# Side-chain changes at a nanobody interface with a 4VR domain protein

The surface covered by this nanobody consisted mainly of a hydrophobic loop, a stretch of β-strand and a second loop bearing arginine and methionine. It belonged to a 4-vinyl reductase 4VR domain-containing protein from Gammaproteobacteria. The structures and binding effects described here, however plausible, were computed and not measured.

Target sequence: MPKKASDIFNETNYVFGSKGDFKDAFPEIQEMSINVTELESLIWMKEQAAHYLTVDYPGGEYIDCTNPSCDGGGFSMGNILRGAVNGKEEEIEKSITCQGAETSGRRCMHAFKVNGSIKYRA

Starting nanobody: QVQLQESGGGLVQAGGSLRLTCALSERTDRIYSMGWFRQPPGKEREFVASLFWDYGDTHYTDSVKGRFTISRDNAENTLYLQMNSLKTEDTAVYYCAAVLLDPTGPNEFDEYWGQGTQVTVSS

Modelled complex:
Amino acid sequence: MPKKASDIFNETNYVFGSKGDFKDAFPEIQEMSINVTELESLIWMKEQAAHYLTVDYPGGEYIDCTNPSCDGGGFSMGNILRGAVNGKEEEIEKSITCQGAETSGRRCMHAFKVNGSIKYRA
Amino acid sequence: QVQLQESGGGLVQAGGSLRLTCALSERTDRIYSMGWFRQPPGKEREFVASLFWDYGDTHYTDSVKGRFTISRDNAENTLYLQMNSLKTEDTAVYYCAAVLLDPTGPNEFDEYWGQGTQVTVSS
């Protein structure tokens, strides 16, 4: 069974490659409301999974894809949040391809839409 | 900036055929996938067909399988939709969509949409 992003890159975290809690990694974030939708592809847009992220339930650094043939599948949600904090972005709208590859060697065509808002501490 | 232009729409009788064309304004080797969507009168935009550019895999919504064929001309960065055995329920504005890989960000890409072309199928 292929490994997923969270299995392969588990030593990464929300803060500069060091492990930590979400609050420690993102002290700037007061609240967030983020929907992550996994699609079989961006064009076909057949929904495979959905996640709702808040500061109380932020998930991990990585969100794994559901493609059973994909090795290393998923993407770094932590990178998206770090970019948002650096830019003080209050609205997030990103489309990300899966970083893994199918065991056949083909690119994993699963994709994710990340949409939501962040409220920063003053 | 990349733009998409659809053409080939029109008025046709049920049972007839039309071929839609979607051309990119610039040549590129970054095409991830392209596809067709349609918006019937009074309804939301819905998926019709898609093509994964490098691999050639195609997908179709059930209502068009066996009647519509999506294809490409890689050298011209052009997408086609051959629509045969047209039905009145195929009446819609047809939109081309493209997903191009973002050259500056790993695993990121940009979405582009055409302005749409009207297809009207009369009984």

Residues are numbered sequentially along each chain, not by an antibody scheme. Initially, binder F37, F47, S50, H59 and V99 covered the target's hydrophobic loop at L42, I43 and W44. Binder residues 107 to 109, in CDR3, lay along the target strand from S95 to T97, while CDR2 faced target R106, R107 and M109. Each mutant was built from and compared with the baseline, the best design so far.

1. Predicted binding strength for the Y55R mutant seemed lower than for the baseline. Binder Y55, in CDR2, had rested against target R106, R107 and M109 and hydrogen-bonded to the R107 backbone. The mutant could not be placed reliably, but a positive charge probably suited this arginine-bearing loop less well than an aromatic ring. The change was dropped.

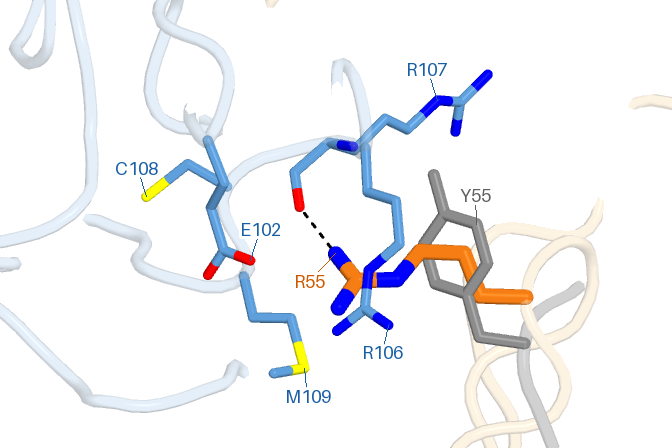
Y55R near target R106, R107 and M109, with the old side chain in gray, the new one in orange and target residues in blue. Dashes in these pictures mark polar contacts in a single prediction; a bond that most other predictions lack is treated as absent in the text.

2. After G35K, computed affinity for the target was reduced. Binder G35, in CDR1, had only grazed target I43. No dependable structure emerged, although a long, charged lysine would plausibly be hard to accommodate beside that hydrophobic side chain. Glycine was retained.

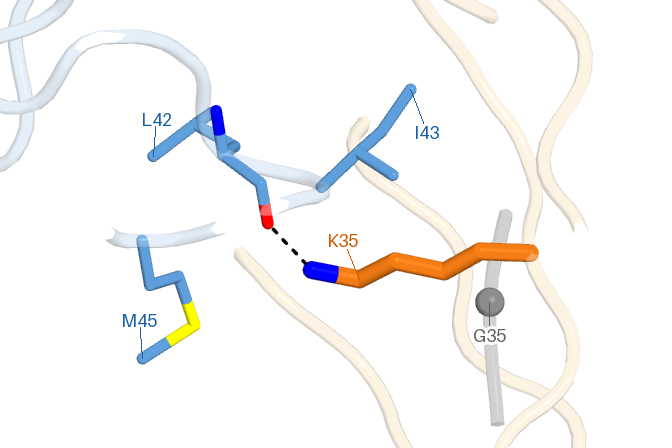
G35K beside target L42, I43 and M45.

3. Y55I/E108N was predicted to render the binder less potent at binding the target than the baseline. It replaced both the tyrosine against target R106, R107 and M109 and the CDR3 glutamate against target I96. Isoleucine could not supply the tyrosine's side-chain hydrogen bond, but with the geometry uncertain and the changes paired, neither could be singled out. Both were discarded.

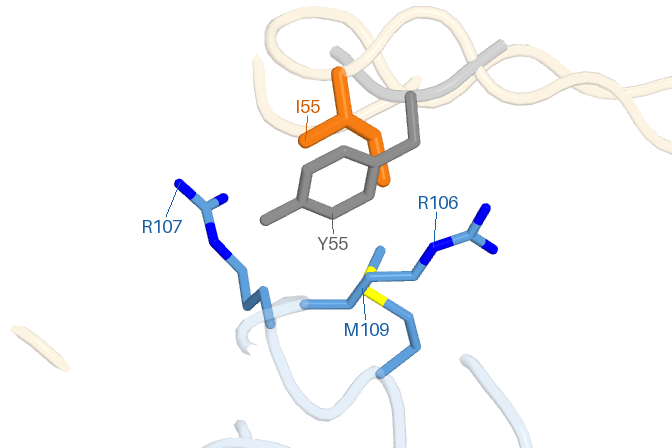
Y55I with target R106, R107 and M109.

4. The next mutant was D57G/V99T. Relative to the baseline, its modelled affinity was lowered. Binder D57 had formed a salt bridge with target R106, and binder V99 had leaned on target L42 and I43. The new contacts were unresolved, so the cost may have come from the lost charge, from a hydroxyl beside the hydrophobic loop, or from both. The baseline stood.

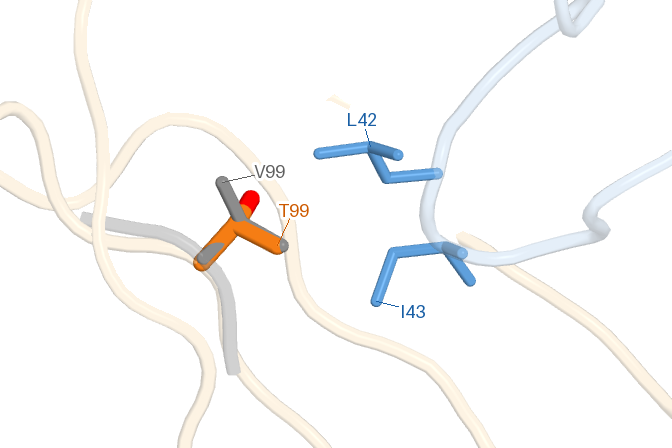
V99T next to target L42 and I43.

5. Binding of the D57E mutant appeared weaker than that of the baseline in the prediction. Glutamate preserved the charge that had paired with target R106 but held it one methylene farther out. Although no trustworthy arrangement was found, the result suggested that reach mattered here as well as charge. Aspartate stayed.

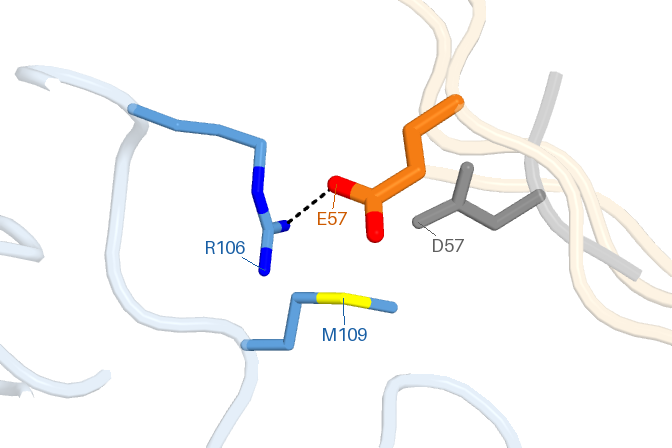
D57E with target R106 and M109.

6. After S33A/E111Q, predicted affinity was essentially unchanged. Binder A33 settled against target I43, which the serine had only brushed. Binder Q111 lost the glutamate's salt bridge with target K113 and lay at the fringe of target L42 and M45, while binder Y55 lost contact with target M109. These effects may have been small or may have cancelled. Neither change was kept.

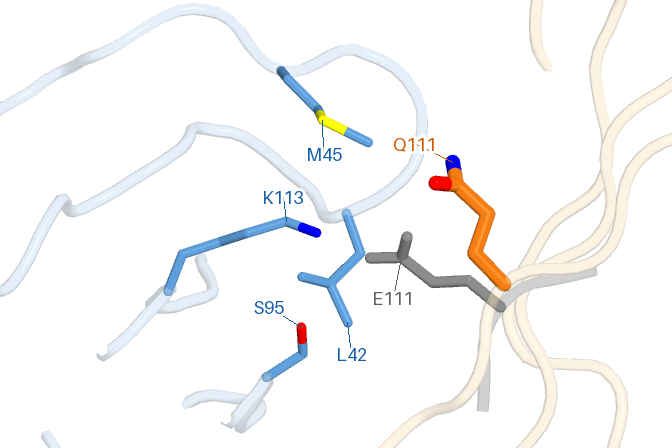
E111Q among target L42, M45, S95 and K113.

7. S50V was expected to leave the binder about as potent as the baseline. Binder S50, in CDR2, had contacted target I43. Valine might seem a better partner for isoleucine, but its placement was uncertain and the added hydrophobicity brought no evident benefit. Serine remained.

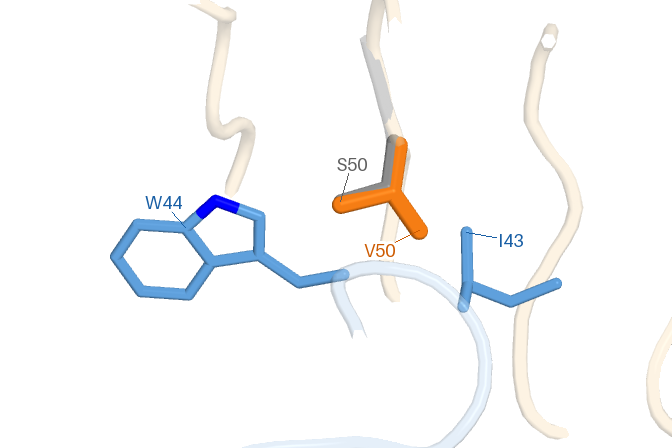
S50V laid onto the earlier design's pose, beside target I43 and W44.

8. In the case of A97L/N107A, computed affinity was neither clearly raised nor lowered. Binder A97 had made marginal contact with target I43. Binder N107 had touched target Q99 and hydrogen-bonded to target T97 through its own backbone. Alanine could in principle keep such bonds, which might explain the tolerance, though no reliable model confirmed it. The changes were not carried forward.

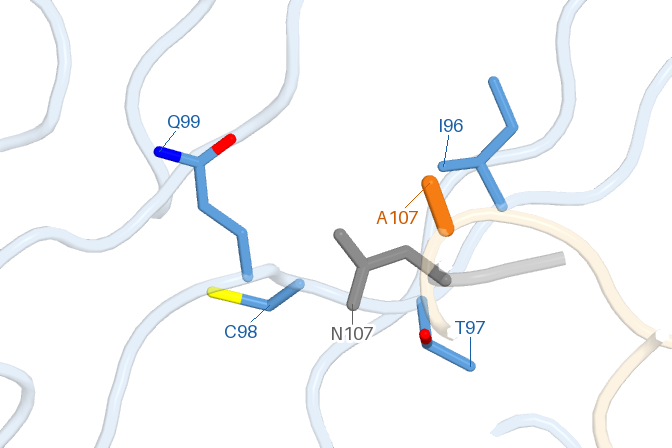
N107A alongside target I96, T97, C98 and Q99.

9. Modelled binding strength for the N107S/F109N mutant fell below that of the baseline. Binder N107 had bonded to target T97, and binder F109 had spanned target L42, S95, I96 and T97. The new interface was poorly defined. Since alanine had been tolerated at binder position 107 in another pair, suspicion fell on N109, perhaps too polar to sit against target L42. The pair was rejected.

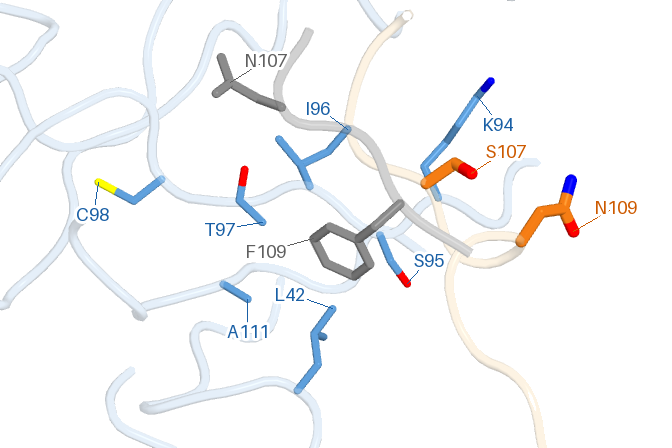
N107S/F109N laid onto the earlier design's pose, near target L42, S95, I96 and T97.

10. Following G35R/N107S, affinity was predicted to be reduced. Binder G35 had been just within reach of target I43, and binder N107 had paired with target T97, but neither replacement could be located with confidence. The resemblance to G35K pointed to bulk or charge at binder position 35, although a cost from N107S could not be excluded. The baseline was kept.

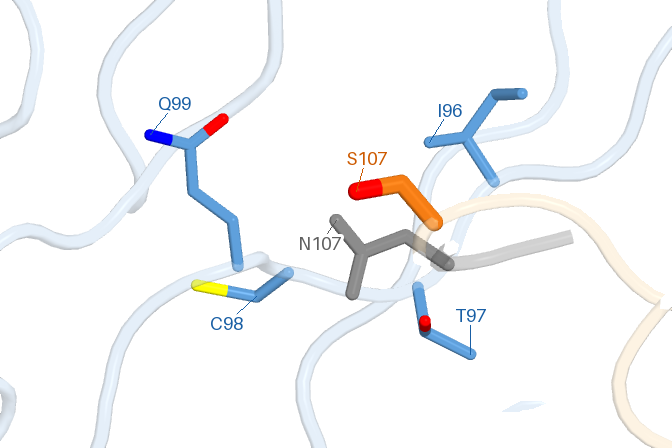
N107S facing target I96, T97, C98 and Q99.

11. M34Y/Y55E made the binder less potent than the baseline, according to the prediction. Binder M34 had scarcely reached target I43, whereas binder Y55 had lain across target R106, R107 and M109. The mutant's binding mode was unclear. Every mutant lacking Y55 had fared worse, suggesting that even a complementary charge could not replace the ring, though Y34 might also have disturbed the nanobody's core. Both changes were set aside.

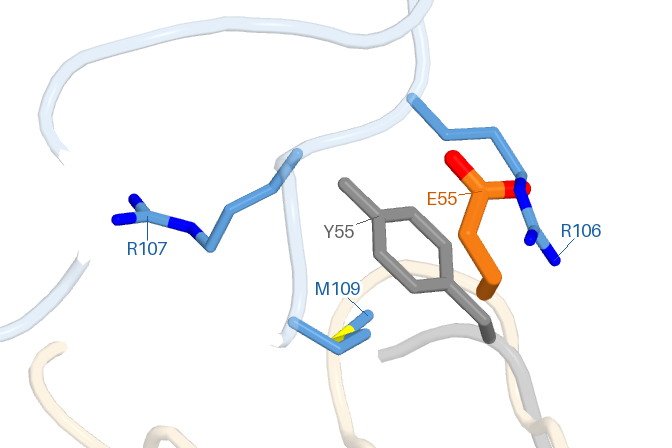
Y55E near target R106, R107 and M109.

12. The next mutant was S33D. Relative to the baseline, its predicted affinity was greatly raised. Where binder S33 had only skimmed target I43, D33 pressed against that residue and hydrogen-bonded to target S41 and the backbone of L42 and I43. Binder N107 also gained contact with target I96. The carboxylate probably suited this hydrophobic loop because its backbone amides and serine hydroxyl offered hydrogen-bond donors, which alanine could not use. This mutant became the baseline.

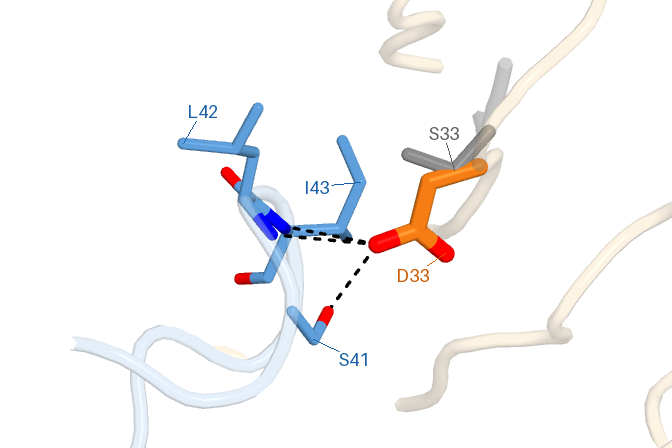
S33D beside target S41, L42 and I43.

13. Computed binding strength for the F52L/P106V mutant seemed lower than for the new baseline. Binder F52 had touched target S41 and M109, but leucine reached only M109. Binder V106 lacked the proline's glancing contact with target I96. In addition, binder D33 lost its bond to the target L42 backbone, and binder N107 parted from target I96. Either the missing aromatic ring or a more flexible CDR3 could have loosened the fit. Neither change was adopted.

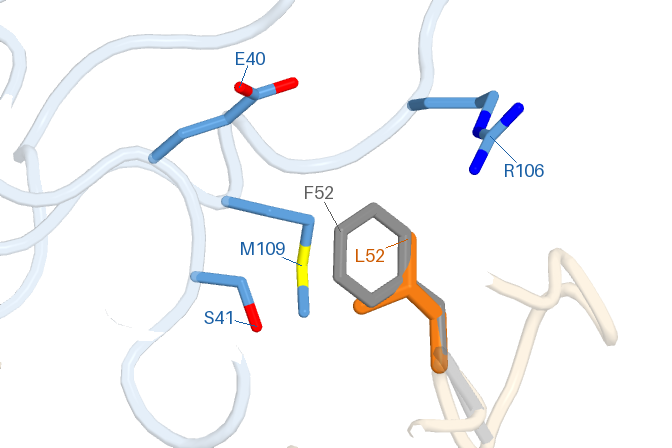
F52L among target E40, S41, R106 and M109.

14. After Y32N/F109T, modelled affinity was improved. Binder Y32 had contacted target L42, T97, R107 and M109, whereas N32 hydrogen-bonded to target R107. Binder T109 gave up the phenylalanine's broad cover of the strand but still met target L42, and it bonded to the target S95 backbone through both main chain and side chain. Binder E108 gained contact with target I96 as binder N107 lost it. Also lost were the bond from binder D33 to the target I43 backbone and the salt bridge from binder E111 to target K113. Threonine's methyl group and preference for strands may have distinguished it from the asparagine tried there earlier, but neither change was tested alone. Both entered the baseline.

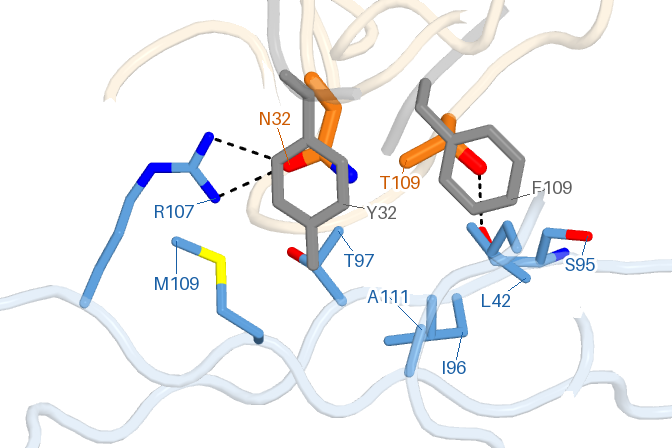
Y32N/F109T with target L42, S95, I96, T97, R107 and M109.

15. D102S/E111T was predicted to render the binder more potent than the baseline. Binder position 102 had no persistent target contact before or after, and binder T111 lacked even the glutamate's faint approach to target K113. Both changes removed negative charge from CDR3, but the contacts did not explain the gain. The pair was carried forward.

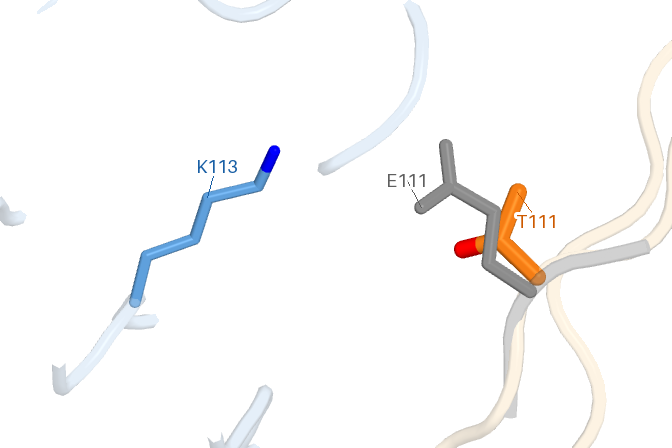
E111T and target K113.

16. In the case of D33F/D57Y, expected affinity was sharply lowered relative to the baseline. Binder D33 had bonded to target S41 and rested on I43, while binder D57 had paired with target R106 and touched M109. No credible complex was obtained. Bulky rings in place of both carboxylates presumably removed polar anchors at both target loops, though their shares of the loss were unknown. The mutant was discarded.

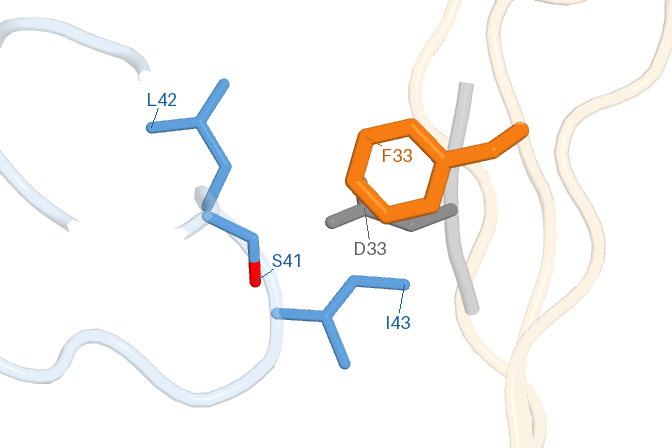
D33F next to target S41, L42 and I43.

The best design overall was mutant 15, which carried Y32N/S33D/D102S/F109T/E111T. It was predicted to bind far better than the starting nanobody, and its interface was modelled with confidence.

Final nanobody: QVQLQESGGGLVQAGGSLRLTCALSERTDRINDMGWFRQPPGKEREFVASLFWDYGDTHYTDSVKGRFTISRDNAENTLYLQMNSLKTEDTAVYYCAAVLLSPTGPNETDTYWGQGTQVTVSS

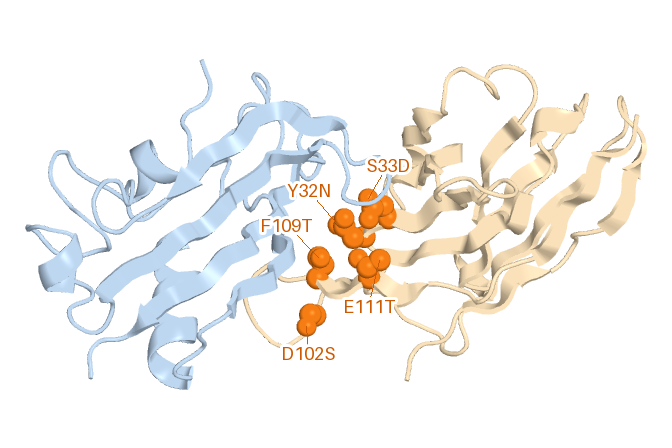
The whole final complex, with the target in pale blue, the binder in pale orange and side chains that differ from the start as orange spheres.

At the target's hydrophobic loop, the predictions favored largely nonpolar cover combined with a short hydrogen-bond acceptor. Binder F37, F47, S50, H59 and V99 surrounded target L42, I43 and W44, while binder D33, the only gain traced to a single change, engaged target S41. At the arginine-bearing loop, they favored aromatic rings at binder positions 52 and 55 and aspartate at 57 opposite target R106. In the final model, binder N32 also hydrogen-bonded to target R107, and binder D54 formed a salt bridge with it.

Along the target strand, the favored design paired the backbones of binder N107 and T109 with target T97 and S95, while binder E108 formed a salt bridge with target K94. Binder T109 was supported only together with N32, and S102 only together with T111. The predictions argued against long basic side chains at binder position 35, replacement of Y55 and lengthening of D57, and, on the evidence of a paired change, against large rings at binder positions 33 and 57.